# Tuning a nanobody against a DUF3499 protein

Our target was a DUF3499 family protein from Cryobacterium, possibly a single domain of it.

Target sequence: MTFRPCSRVACLEPSVATLTFDYGESLAVLGPLSGRKEPHSFDLCSRHAERTSAPQGWQLMRHRFVADDPDSPR

Starting nanobody: QVQLVESGGGLVQAGGSLRLSCAASGFTSDYYIMHWYRQAPGKEREWVAAISSRDGSTHYADSVKGRFTISRDNAKNTVYLQMNSLKPEDTAVYYCNVLLLGRGGELLDYWGQGTQVTVSA

This is the structural model for those sequences.
């Protein structure tokens, strides 16, 4: 059993999304929870994933989760 | 508040080495990512290296891989950039940067003032 708590300080909620980065392009990508914990990413619970934003000079891309795709695991 | 102060820049001949330091303060952090960026005159700012506070793992831009090493002092909030085999194209102002999550889950970054590195032929 693997607990992946939200990366936000003092948040104990389970993560549902992973925020990853392309440092060269100042691009942050919010997508489905990664298959394993990655050191150069932030895992976010539903609330913090919904509220996250990028600093000035960065672009934030929100991937649509494909949970309702017939080929995706549930 | 968050402060990042770079030091260690200077003039060095091609093939030489320098070690940059970035002293960080003013944030309480479980998890953050520290970076080095650089900007040469007339060019866009370029990412150089990153290190994760969680496990110390690192990433490098292709242009510096094998020559530069980013590291972190476990006892201090200090990050280093060891620059070996320096080339004239490494001449730039080098900036320290931290990436972290704010209270509402927002992604935040903070920058130092920069330190000049000049590599002569």
């Amino acid at each position: 059993m693997t607990f992946r708590p939200c990366s936000r300080v003092a948040c104990l909620e389970p993560s549902v999304a992973t925020l990853t980065f392309d440092y060269g392009e100042s691009l942050a990508v919010l997508g489905p929870l990664s298959g394993r914990k990655e050191p150069h990413s932030f895992d976010l619970c539903s609330r913090h994933a919904e509220r996250t934003s990028a600093p000035q000079g960065w672009q934030l891309m929100r991937h649509r989760f494909v949970a309702d795709d017939p080929d995706s695991p549930r | 508040q968050v402060q990042l102060v770079e030091s260690g820049g200077g003039l060095v001949q091609a093939g030489g080495s320098l070690r940059l330091s970035c002293a960080a303060s003013g944030f309480t952090s479980d998890y953050y990512i520290m970076h080095w960026y650089r900007q040469a005159p007339g060019k866009e700012r370029e990412w150089v290296a990153a290190i994760s506070s969680r496990d110390g793992s690192t990433h490098y831009a292709d242009s510096v891989k094998g020559r530069f090493t980013i590291s972190r002092d476990n006892a201090k909030n200090t990050v280093y950039l060891q620059m070996n085999s320096l080339k004239p194209e490494d001449t730039a102002v080098y900036y320290c940067n931290v990436l972290l999550l704010g209270r509402g889950g927002e992604l935040l970054d903070y920058w130092g003032q920069g330190t000049q590195v000049t590599v002569s032929a």

The site combined hydrophobic strand residues (Leu19, Phe21, Phe42, Leu44) with loops carrying Ser7, Arg8, Tyr23, Pro39, His40 and Thr52 through Pro55. Everything said here about binding comes from computed structures, with nothing measured.

Each design added mutations to the template, the best nanobody so far, initially the starting one. Numbering runs sequentially along each chain, without an antibody scheme.

## p.Tyr31Phe, p.Leu107Gly and p.Asp109Gly

We began with p.Tyr31Phe, p.Leu107Gly and p.Asp109Gly, which scored below the template. No reliable pose emerged. CDR1's Tyr31 had hydrogen-bonded to the target's backbone, while in CDR3, Leu107 had covered the target's Leu19, Phe21, Phe42 and Pro55, and Asp109 had bonded to its Trp58. Any of these losses could have mattered.

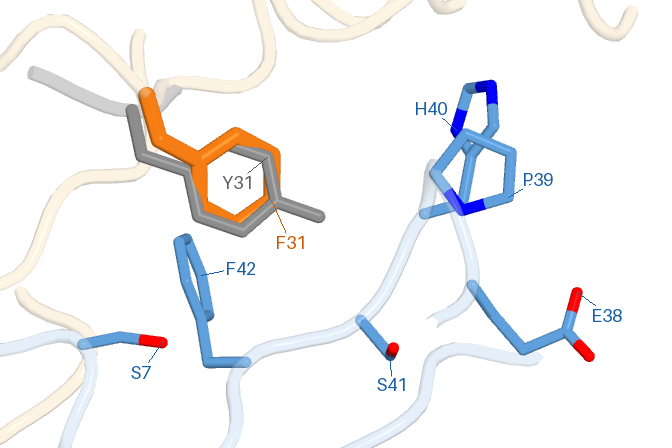
Here p.Tyr31Phe is shown near the target's Ser7 and Glu38 through Phe42, with the old side chain gray, the new orange and target residues blue. Throughout, dashed lines are the polar contacts of just the one model drawn; the discussion ignores those that don't recur across predictions.

## p.Leu99Met, p.Leu101Ile and p.Glu106Arg

Together, p.Leu99Met, p.Leu101Ile and p.Glu106Arg in CDR3 were predicted to be beneficial, giving a new template. Met99 kept the target's Phe21 but left Trp58, Ile101 retained leucine's partners, and Arg106 stayed peripheral. The nanobody's His35 gained a hydrogen bond to the target's Tyr23, possibly offsetting lost CDR2 packing, but no single mutation could be credited.

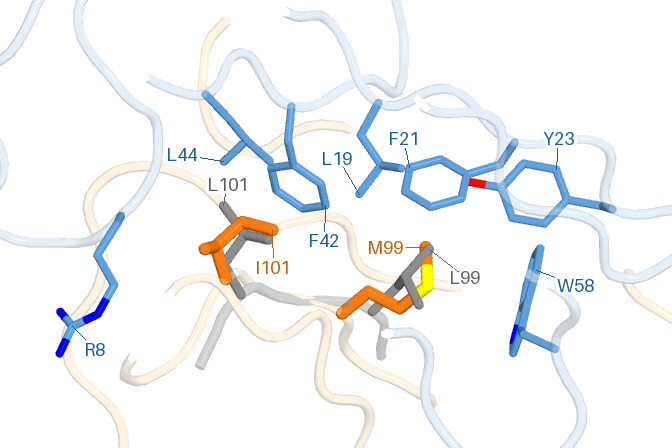
The mutations p.Leu101Ile and p.Leu99Met appear with the target's Arg8, Phe21, Phe42, Leu44 and Trp58.

## p.Tyr31Ser and p.Leu107Lys

With p.Tyr31Ser and p.Leu107Lys, the modelled interaction got much weaker. The nanobody found no dependable placement. Serine removed a ring that had rested on the target's Ser7 and Phe42, and lysine brought charge to a hydrophobic patch, plausibly a poor match.

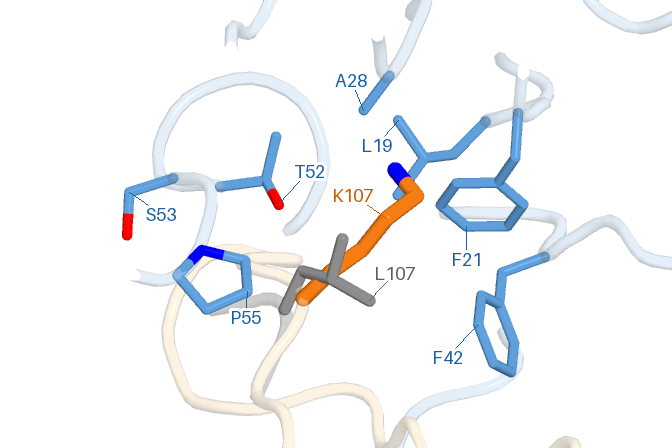
Laid onto the template's pose, p.Leu107Lys faces the target's Leu19, Phe21, Phe42 and Pro55.

## p.His59Asn and p.Leu100Pro

The pair p.His59Asn and p.Leu100Pro was predicted to be damaging. In CDR2, Asn59 still met the target's His40 but no longer Tyr23. Proline may have distorted CDR3, since neighbouring Ile101 lost contact with the target's Ser7.

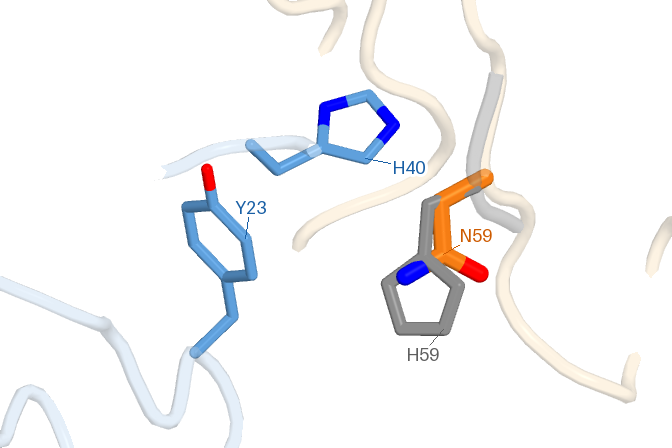
This view shows p.His59Asn beside the target's Tyr23 and His40.

## p.Arg54Ser, p.Ile101Leu and p.Gly105Val

Combining p.Arg54Ser, p.Ile101Leu and p.Gly105Val scored far below the template. The pose became uncertain. Leucine had already been accommodated at 101, so suspicion fell on the others: CDR2's Arg54 had hydrogen-bonded to the target's Ser7, and valine might have strained the backbone through which Gly105 bonded to the target's Thr52.

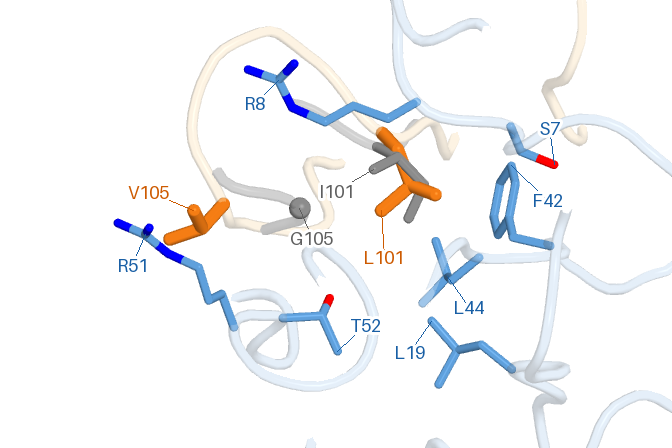
The mutations p.Ile101Leu and p.Gly105Val are drawn with the target's Arg8, Phe42, Leu44 and Thr52.

## p.Ala50Leu, p.Arg106Tyr and p.Leu107Ser

A design carrying p.Ala50Leu, p.Arg106Tyr and p.Leu107Ser was predicted to be strongly deleterious. It yielded no credible complex. Serine probably left the target's hydrophobic patch uncovered, although extra bulk at 50, beside the target's Tyr23 and His40, or at 106 could have contributed.

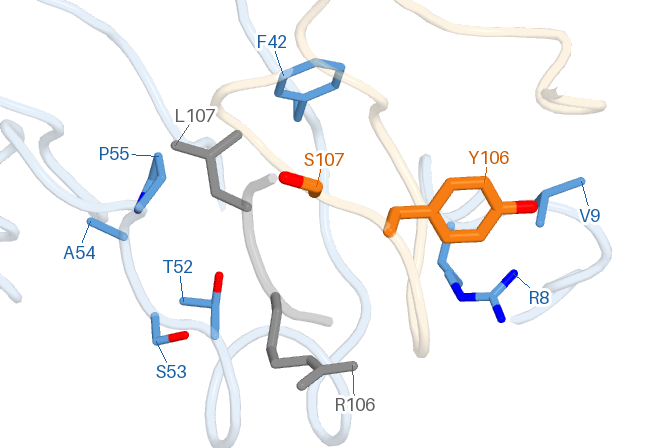
Overlaid on the template's pose, p.Leu107Ser and p.Arg106Tyr lie near the target's Phe42 and Thr52 through Pro55.

## p.Ser57Asn and p.Leu107Thr

The mutations p.Ser57Asn and p.Leu107Thr were predicted to be neutral, so the template stayed. Asn57 lost a backbone bond to the target's His40. Thr107 gave up the target's Leu19 and Phe42 but kept Phe21 and Pro55, reached Ala54 and added a hydrogen bond to Ser53's backbone. Having both a methyl and a hydroxyl, threonine perhaps traded packing for polar contact.

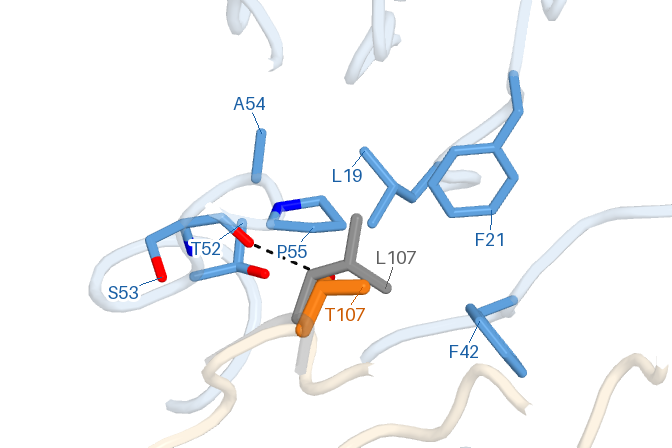
Here p.Leu107Thr sits among the target's Leu19, Phe21, Phe42 and Ser53 through Pro55.

## p.Gly102Thr

On its own, p.Gly102Thr weakened the modelled interaction. The backbone bond to the target's Arg8 shifted from position 102 to Arg103, and Gly105 and Leu107 lost theirs to the target's Thr52 and Ser53. Glycine apparently allowed a CDR3 shape that branched threonine disfavoured.

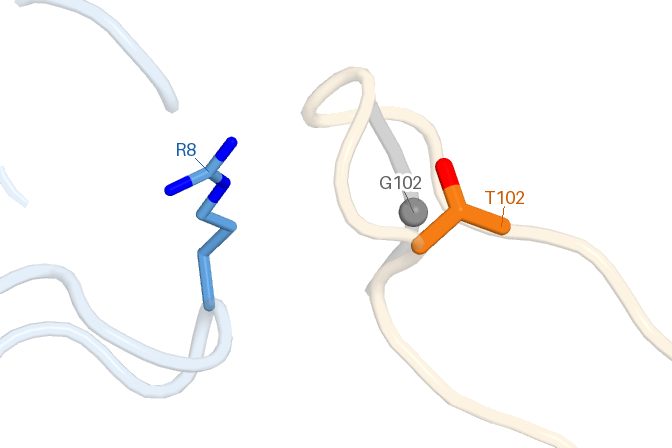
The mutation p.Gly102Thr is shown beside the target's Arg8.

## p.Thr58Ala

The single mutation p.Thr58Ala was predicted to be advantageous and joined the template. Both side chains at this CDR2 position only grazed the target's His40, so the contacts left the gain unexplained.

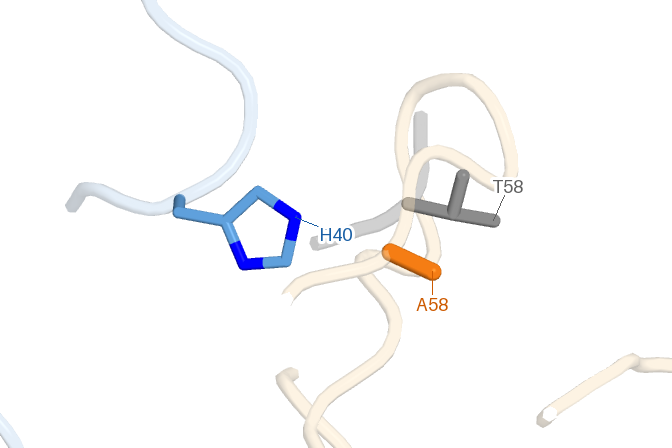
This close-up shows p.Thr58Ala near the target's His40.

## p.Leu100Phe and p.Arg106Glu

Next, p.Leu100Phe and p.Arg106Glu scored above the template, and both were carried forward. Each position remained marginal to the interface, while Arg103 packed against the target's Arg8 and took over Gly102's backbone bond. Restoring glutamate near the target's Arg51 may have eased repulsion, though arginine at 106 had accompanied an earlier gain.

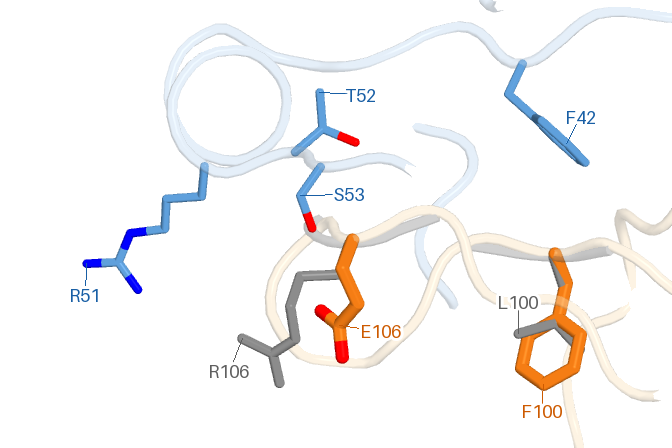
The mutations p.Arg106Glu and p.Leu100Phe appear with the target's Phe42 and Arg51 through Ser53.

## p.Ser52Lys and p.Asp55Phe

In CDR2, p.Ser52Lys and p.Asp55Phe were predicted to be severely damaging. Ser52 had nestled against the target's Pro39 and His40, bonding to Pro39's backbone; lysine reached Ser41's backbone instead. Phe55 abandoned the target's Pro39, and the nanobody's Ser57 lost a bond to His40. The larger residues seemed to spoil a close fit.

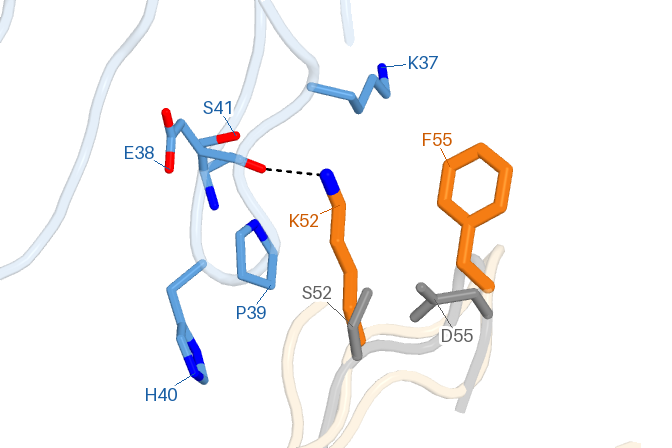
Here p.Ser52Lys and p.Asp55Phe face the target's Lys37 through Ser41.

## p.Arg103Thr and p.Gly104Met

The modelled interaction got weaker with p.Arg103Thr and p.Gly104Met. Thr103 preserved the contacts with the target's Arg8, and Met104, like glycine, only brushed its His48 and Arg51. The contacts offered no explanation, though CDR3 may have needed glycine's flexibility.

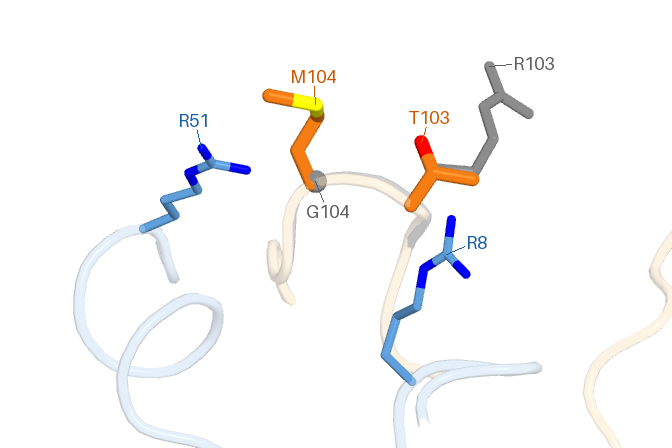
The mutations p.Arg103Thr and p.Gly104Met are drawn with the target's Arg8 and Arg51.

## p.Ala50Pro

Alone, p.Ala50Pro was predicted to be deleterious. Proline kept the target's Tyr23 and added His40, but the nanobody's Ser52 lost its hold on the target's Pro39 and His40. The rigid ring probably disturbed the start of CDR2.

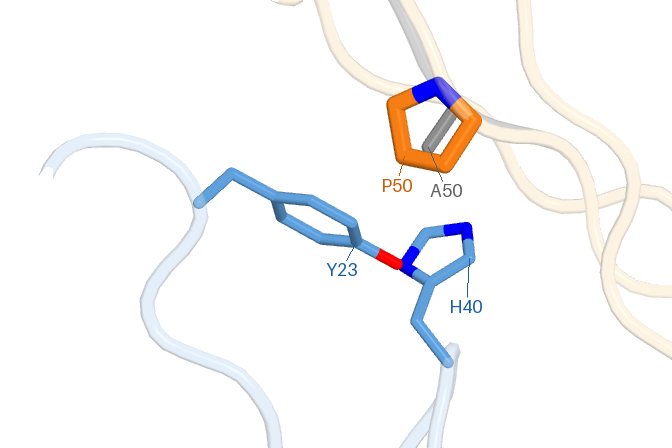
This view places p.Ala50Pro beside the target's Tyr23 and His40.

## p.Phe100Leu and p.Gly104Arg

Pairing p.Phe100Leu with p.Gly104Arg scored below the template. Neither position gained substantial contact. Arginine brought positive charge near the target's Arg51, but since the design with uncharged Met104 also fell, losing glycine was a plausible shared cause. Giving up Phe100 may have mattered too.

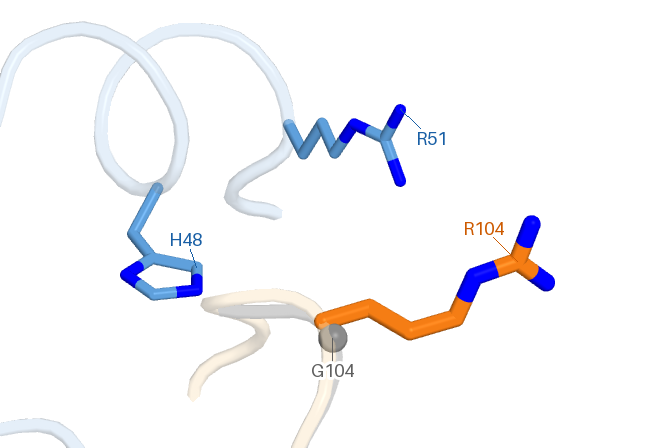
Here p.Gly104Arg is shown near the target's His48 and Arg51.

## p.Arg54Gly and p.Met99Ile

Under p.Arg54Gly and p.Met99Ile, the modelled interaction weakened sharply. Ile99 added the target's Phe42 to its contact with Phe21. Gly54, however, lost the bond to the target's Ser7, and the nanobody's Ser52 and Asp55 shed packing on His40 and Pro39, respectively. As with serine at 54, this suggested that arginine was useful despite the target's nearby Lys37.

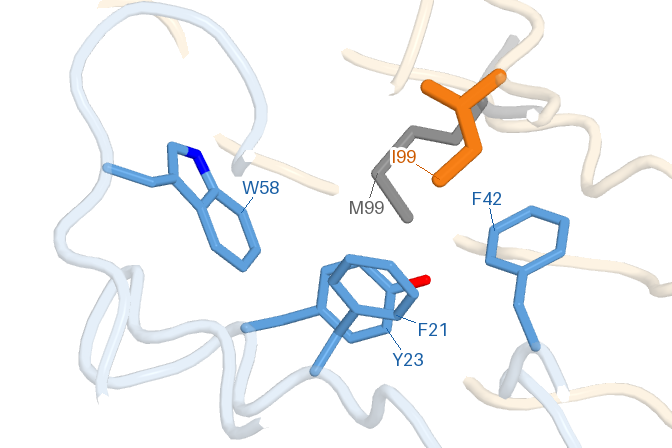
The mutation p.Met99Ile appears among the target's Phe21, Tyr23, Phe42 and Trp58.

## p.Asp55Gln, p.Gly104Ser and p.Leu107Ser

The trio p.Asp55Gln, p.Gly104Ser and p.Leu107Ser scored far below the template. No convincing pose remained. It altered a contact with the target's Pro39, a flexible glycine and a hydrophobic anchor at once, so the cause could not be separated.

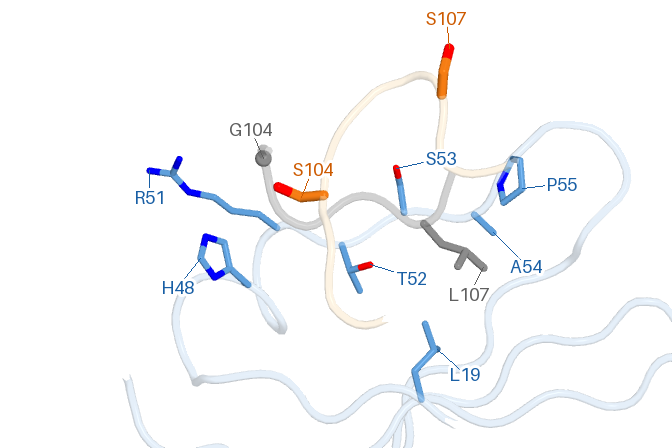
Superposed on the template's pose, p.Leu107Ser and p.Gly104Ser lie near the target's Leu19, His48 and Arg51 through Pro55.

## What this target asked of a binder

The best design carried p.Thr58Ala, p.Leu99Met, p.Leu100Phe and p.Leu101Ile, with position 106 back at glutamate. It scored far above the starting nanobody, and its predicted interface was moderately confident.

Final sequence: QVQLVESGGGLVQAGGSLRLSCAASGFTSDYYIMHWYRQAPGKEREWVAAISSRDGSAHYADSVKGRFTISRDNAKNTVYLQMNSLKPEDTAVYYCNVMFIGRGGELLDYWGQGTQVTVSA

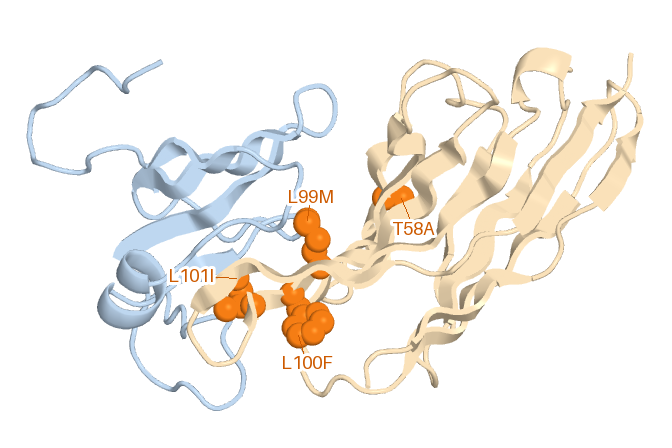
The final complex shows the target in pale blue and the nanobody in pale orange, with side chains that differ from the start as orange spheres.

The predictions favoured hydrophobic side chains over the target's strands: Ile33, Met99, Ile101 and Leu107 together covered its Leu19, Phe21, Phe42 and Leu44. Threonine was tolerated at 107, whereas designs with glycine, serine or lysine there, always alongside other mutations, lost their pose.

Around that core, the models favoured Tyr31 beside the target's Ser7, with His35, Trp47 and a small Ala50 against its Tyr23. In CDR2 they preferred compact, polar Ser52 and Asp55 along the target's Pro39, Arg54 reaching its Ser7, and alanine at 58. In CDR3 they favoured glycines at 102, 104 and 105, probably helping the backbone bond to the target's Arg8, Thr52 and Ser53.

The clearest things to avoid, each tested alone, were proline at 50 and threonine at 102. Combined mutations also argued against bulk at 52 and 55, or shortening Arg54.